User: The target is a CENP-V/GFA domain-containing protein from Sphingomonadaceae.

Target sequence: MIEGGCNCGAVRYRAEGNPIVVAQCHCTNCRRQSGSAFSVNLLFKGAAVSQDGELSVYEDRDTFSGNAVLRKFCGRCGSPVFSEPTDGKGLLIVKAGTLDDPASFVPTVSVWTSTALPWVVLPEGQYAFEKNA

Starting minibinder sequence: GKQPIPVGAGESKDGPYAILQDPDGKFQVITLDADHESYSPYPVDVDSKNIDVDDEEDREKLKKKVRKKLKEEYDIEV

Computed backbone of the complex, before any changes:
Amino acid sequence: MIEGGCNCGAVRYRAEGNPIVVAQCHCTNCRRQSGSAFSVNLLFKGAAVSQDGELSVYEDRDTFSGNAVLRKFCGRCGSPVFSEPTDGKGLLIVKAGTLDDPASFVPTVSVWTSTALPWVVLPEGQYAFEKNA
Amino acid sequence: GKQPIPVGAGESKDGPYAILQDPDGKFQVITLDADHESYSPYPVDVDSKNIDVDDEEDREKLKKKVRKKLKEEYDIEV
Repeated sequence: MIEGGCNCGAVRYRAEGNPIVVAQCHCTNCRRQSGSAFSVNLLFKGAAVSQDGELSVYEDRDTFSGNAVLRKFCGRCGSPVFSEPTDGKGLLIVKAGTLDDPASFVPTVSVWTSTALPWVVLPEGQYAFEKNA
Repeated sequence: GKQPIPVGAGESKDGPYAILQDPDGKFQVITLDADHESYSPYPVDVDSKNIDVDDEEDREKLKKKVRKKLKEEYDIEV
């Protein structure tokens, strides 16, 4: 069981099983959502994740398909917790910074490196893609 | 381990893909969709009996098997 929550504790979540992938995303939207040079994302099937507490939602329609990405964050403390694509695939992205034990998960893929900040050094041995993997 | 590890990657006409091995030894392919944070995972049942995922020559054999399964099971060409 993988667990996490927002900074203030109002939102807690649990994920069953392992993430499908652990990735760094260097796209502009992930930088802004995370407030960081890039986000670290754990991809899960949405049905494997449950939560207590309410998340605020920003419906991000800056997409090529027209399918929104729901940017879910704690309305009390601002922690970005999830991204939820609305593409019908039933997937949920957990932001690694909200994990109770983030050290257990190592990014192995980097995506959107075409917009990576020039001073960011990618880890050795991981696969890097100029666009999403 | 608690997470899948990458054991191959490539580029196709339709975009990049990665091959991941789950902690239970099963494989899946993650392909790039057009949108940010939009992924398509495709479980593939590949015979890896004689594949050492740490060996580069064997990783190329795995990549060929995975591409064949993707075409056969999902009509996807990578």

Expert: All structures and binding effects discussed here are computed, not measured.

User: What do the binder substitutions G10S, P16V, L32P and D35W do?

Expert: Together they are predicted to weaken binding, leaving no reliable pose. In the starting design, G10 grazes target F129, P16 rests against it, and L32 makes a backbone hydrogen bond with target A133. Loop residue D35 hydrogen-bonds to target F64 and S65. Proline lacks a backbone NH and tryptophan cannot mimic a small carboxylate, so either could be responsible.

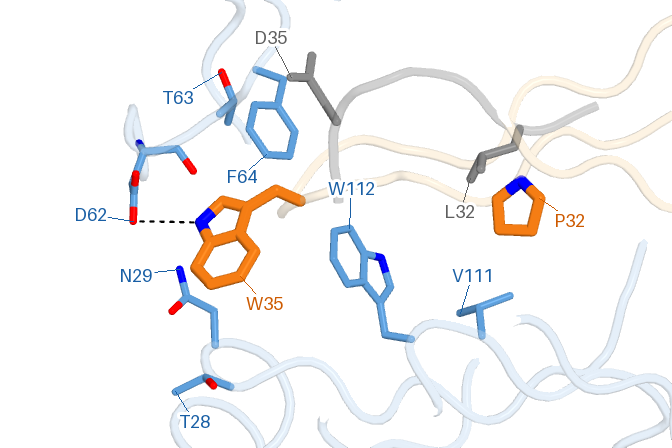
D35W and L32P near target T63, F64 and V111, with old side chains gray, new ones orange and target residues blue. The close-ups each come from a single predicted structure, whose polar contacts are dashed; the text counts only contacts that most of the models share.

User: What about Q3N, P4M, Q28I and D35N?

Expert: Weaker binding is predicted again, with no dependable placement. Binder Q3 normally lies against target V22, F105 and V106, P4 against P19 and I20, and Q28 just reaches I20. Asparagine at 35 keeps aspartate's size but may accept hydrogen bonds less well.

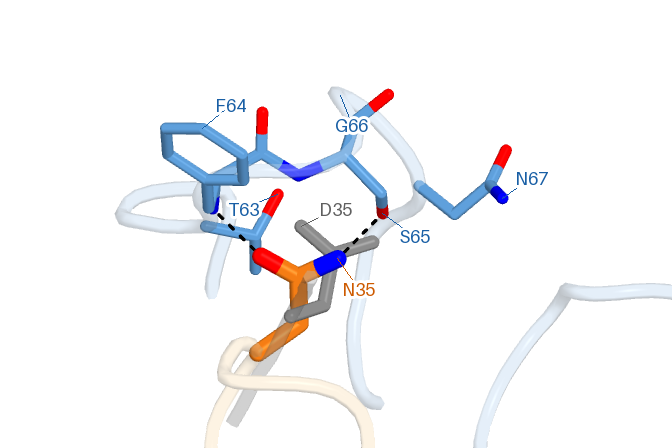
D35N beside target T63, F64 and S65.

User: And A9V with Y17E?

Expert: This pair is predicted to weaken binding, and its pose is uncertain. A9, in the binder's first strand, sits against target Y127 and F129, while Y17 only brushes F129. Branching or added charge may suit this aromatic patch poorly.

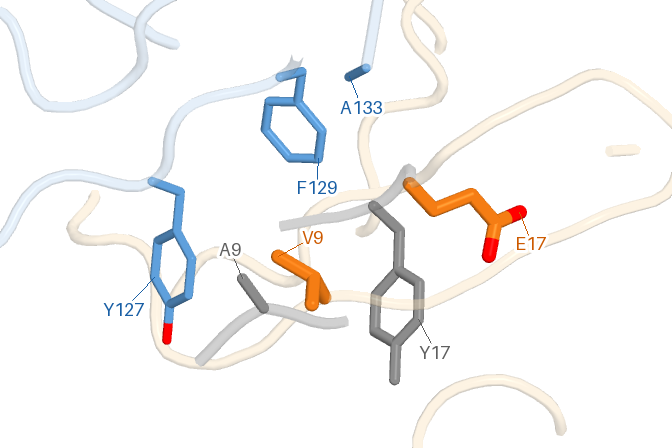
A9V and Y17E near target Y127 and F129.

User: How do Q3S, Y17I and Q28S fare?

Expert: Predicted binding is essentially unchanged, so the starting design remains the current lead. Binder S3 loses contact with target F105 but keeps the hydrogen bond to V106's backbone, and positions 17 and 28 stay peripheral. New backbone bonds to target S104 and T108 may offset losses, including binder D33's salt bridge with target K89.

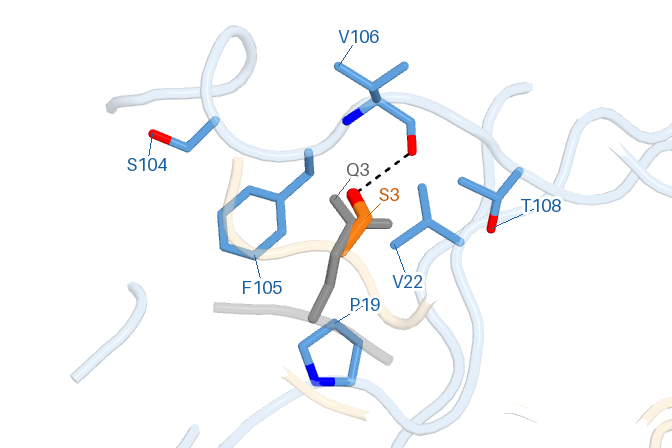
Q3S near target V22, F105 and V106.

User: What if Q28S is paired with G10N?

Expert: That variant is predicted to weaken binding and finds no convincing pose. Since Q28S was tolerated in the previous combination, suspicion falls on G10N. Glycine's faint contact with target F129 explains little, but its backbone freedom might matter.

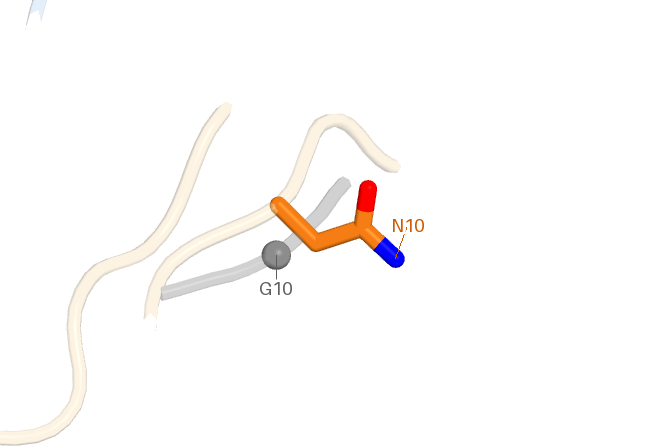
G10N, with no target residue close enough to draw.

User: What happens with V7L and S38Y?

Expert: The prediction is weaker binding, without a trustworthy arrangement. Binder V7 only skims target Y127, whereas S38, in the fourth strand, hydrogen-bonds to target D87. A rigid ring may fit poorly there.

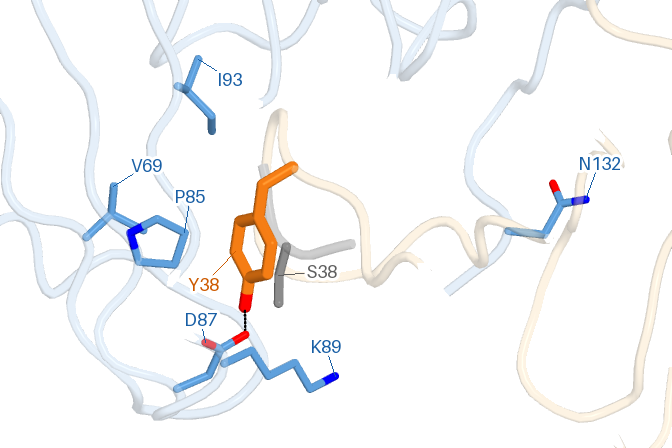
S38Y near target V69, P85 and D87.

User: And P4D, P16G and L20H?

Expert: These are predicted to weaken binding, and the binder's position becomes unclear. All three remove nonpolar side chains: binder P4 meets target P19 and I20, P16 meets F129, and L20 meets V21. Polar groups or glycine probably cover those surfaces less well.

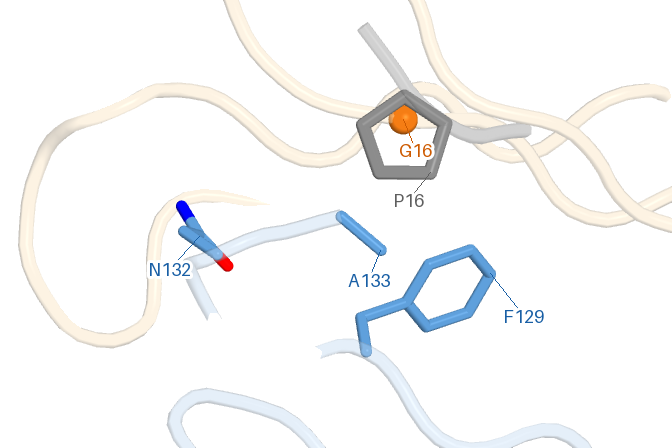
P16G near target F129, N132 and A133.

User: What about V29T, T31D and E37D?

Expert: Binding is predicted to weaken, with no well-defined complex. Binder V29 and T31 contribute little direct contact, but loop residue E37 forms salt bridges with target R71 and K95 and a hydrogen bond with S83. Shortening it could strain that network, though the other substitutions could also disturb the binder's third strand.

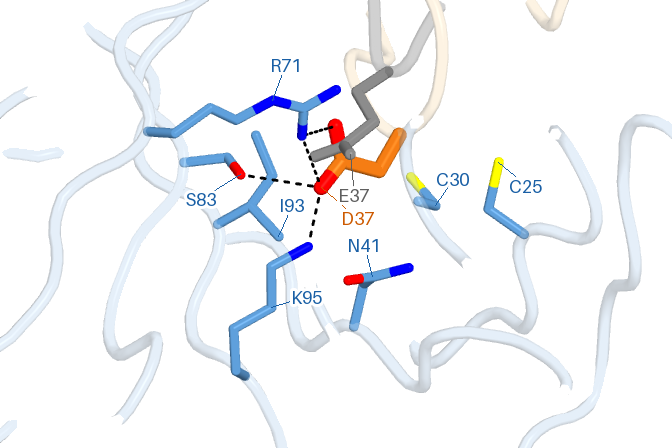
E37D among target R71, S83 and K95.

User: What do H36P and P41V do?

Expert: They are predicted to strengthen binding greatly, and this variant becomes the current lead. In the binder's loop, H36 lay against target C27 and W112, while P36 meets T63. V41 keeps proline's contacts with target I20 and L91. Binder I30 gains contact with target V21, and L32 and D33 form backbone hydrogen bonds to target K131. Proline may steady the loop while valine suits the fourth strand, but their contributions cannot be separated.

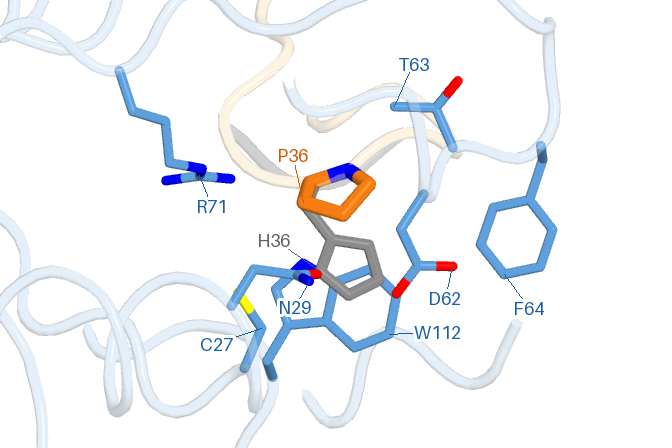
H36P near target C27, T63 and W112.

User: From there, what about D35N, P36G and S38A?

Expert: A large weakening is predicted, with no credible pose. Glycine would loosen the loop, alanine cannot make serine's hydrogen bond to target D87, and asparagine may compromise the bonds to target F64 and S65.

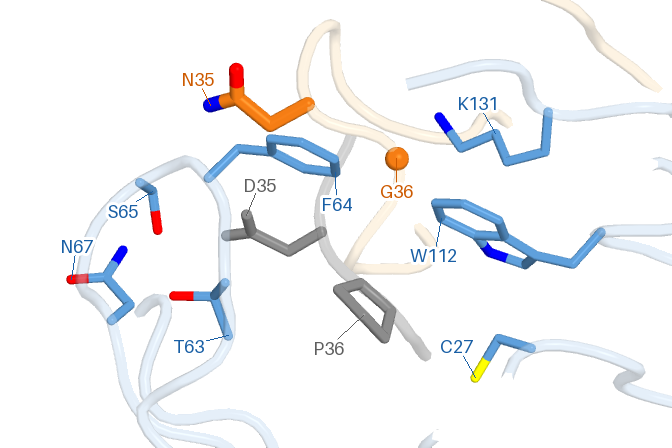
D35N and P36G near target T63, F64 and S65, with the variant laid onto the earlier design's pose.

User: And V7K with S40P?

Expert: They are predicted to weaken binding sharply, leaving the placement unresolved. Binder V7 is marginal at target Y127, but S40 hydrogen-bonds to target K89. Proline removes that hydroxyl and may distort the fourth strand.

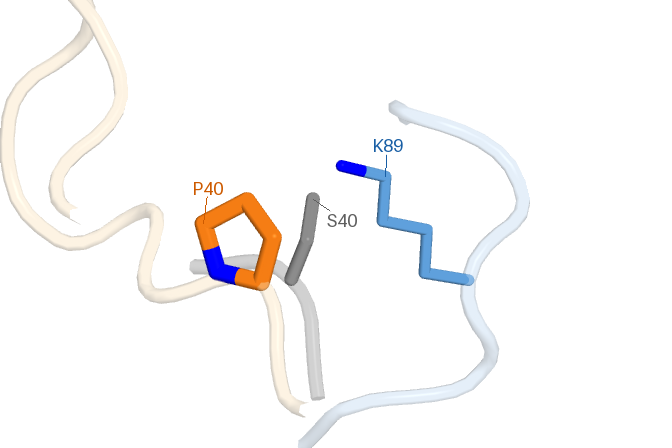
S40P beside target K89.

User: How does A9P with P36H compare?

Expert: Predicted binding is far weaker, and no reliable pose emerges. Histidine undoes the loop proline that met target T63, while proline at binder position 9 could disrupt the strand facing target Y127 and F129. Either might account for the loss.

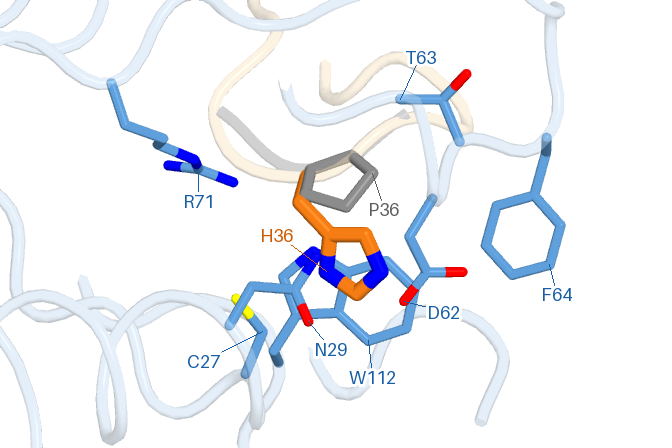
P36H near target C27, T63 and W112.

User: What about G1T, P6L, E37V and R59Y?

Expert: This set is predicted to weaken binding substantially. Binder V37 touches target V69 but gives up glutamate's salt bridges with R71 and K95 and hydrogen bonds with N41 and S83, plausibly a major cost. Binder T1 loses its bonds to target S104, and Y59, in the helix, loses arginine's bond to target Y127. L6 adds contact with target Q126, but G8's backbone bond to Y127 disappears.

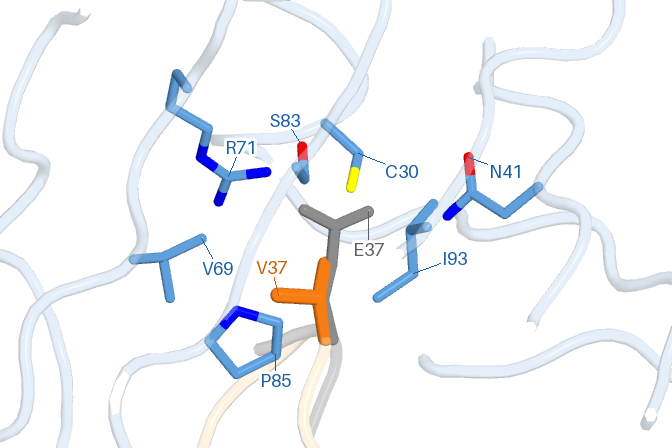
E37V near target V69, R71 and S83.

User: And G8F, A9L, P36S and E37D?

Expert: Here too, binding is predicted to weaken greatly. Yet binder D37 keeps the salt bridges with target R71 and K95, and L9 still meets target Y127 and F129. S36 trades target T63 for N29 and a hydrogen bond to R71, while F8 loses glycine's backbone bond to target Y127. That lost bond or a looser loop is a likelier cause than aspartate failing to reach.

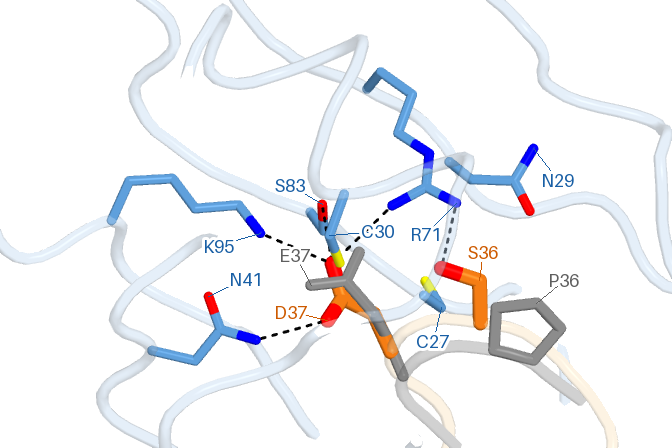
E37D and P36S near target N29, R71 and K95.

User: What do A9R, I30V and S38M do?

Expert: They are predicted to strengthen binding, and the variant takes over as the current lead. Binder R9 retains contact with target Y127 and F129 and adds a hydrogen bond to A128's backbone. M38 exchanges serine's hydrogen bond for packing against target N67, P85 and D87, perhaps adapting where tyrosine could not. V30 loses target V21 and only grazes I20, while binder P36 shifts from target T63 to C27. The long, flexible side chains plausibly drive the gain, though neither is tested alone.

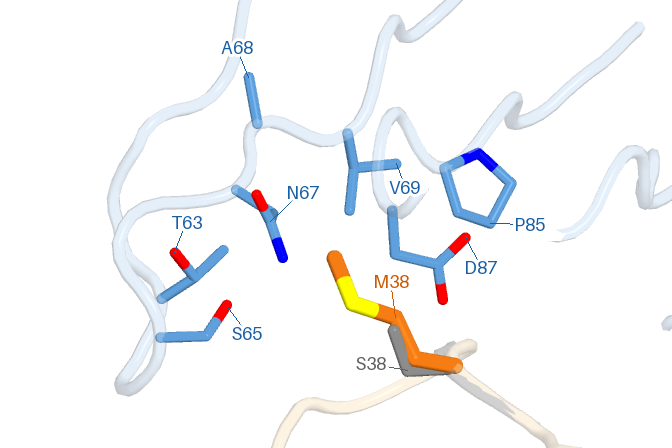
S38M near target N67, P85 and D87.

User: What about L20M, D22M, T31I and D33G?

Expert: Stronger binding is predicted, making this the current lead. Binder M22 packs against target I20, where aspartate made no steady contact. G33 gives up a salt bridge with target K89 but removes a negative charge near target D87. M20 touches the target more lightly than leucine did, and I31, like threonine, makes no lasting contact. Binder P23 and V30 gain target N18 and V21, while G1 loses S104. Better nonpolar coverage and less repulsion may outweigh the losses.

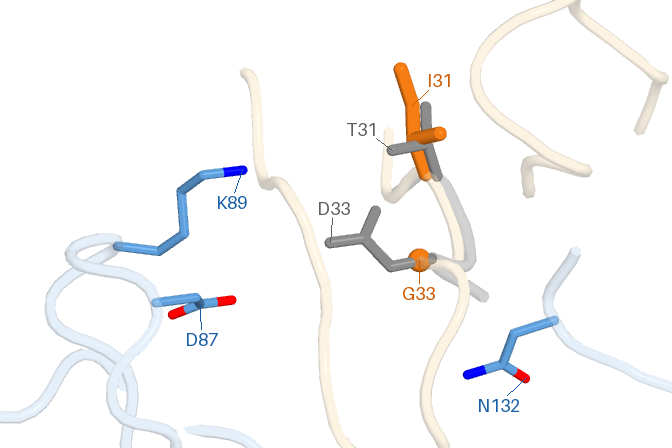
D33G and T31I near target D87, K89 and N132.

User: Which design is best overall?

Expert: That last variant, which carries A9R, L20M, D22M, I30V, T31I, D33G, H36P, S38M and P41V. Its modelled interface is confident, and it is predicted to bind far more strongly than the start.

Final sequence: GKQPIPVGRGESKDGPYAIMQMPDGKFQVVILGADPEMYSVYPVDVDSKNIDVDDEEDREKLKKKVRKKLKEEYDIEV

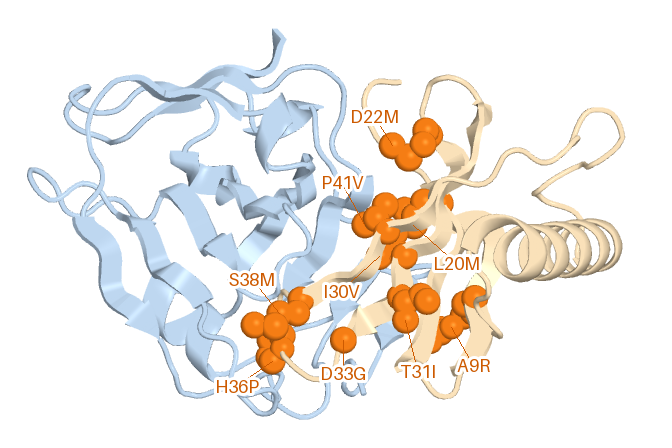
The whole final complex, with the target pale blue, the binder pale orange and side chains that differ from the start as orange spheres.

User: What does this target want from a binder?

Expert: The predictions favor an acidic, constrained loop: binder D35 bonding to target F64 and S65, P36 against target C27 and W112, and E37 pairing with target R71 and K95. Beside it, they favor flexible M38 against target P85 and a small hydroxyl at 40 for target K89.

The target's nonpolar stretch from P19 to V22 suits nonpolar side chains at binder positions 4, 22, 30 and 41. Its aromatic Y127 and F129 are covered by binder P6, R9, P16 and L32, with G8 and R59 hydrogen-bonding to Y127.

The predictions argue against removing the charges at binder positions 35 and 37, replacing G8, G10 or P36, introducing proline at 9, 32 or 40, or placing bulky rings at 35 or 38. Every variant combines substitutions, so these single-position preferences remain inferences.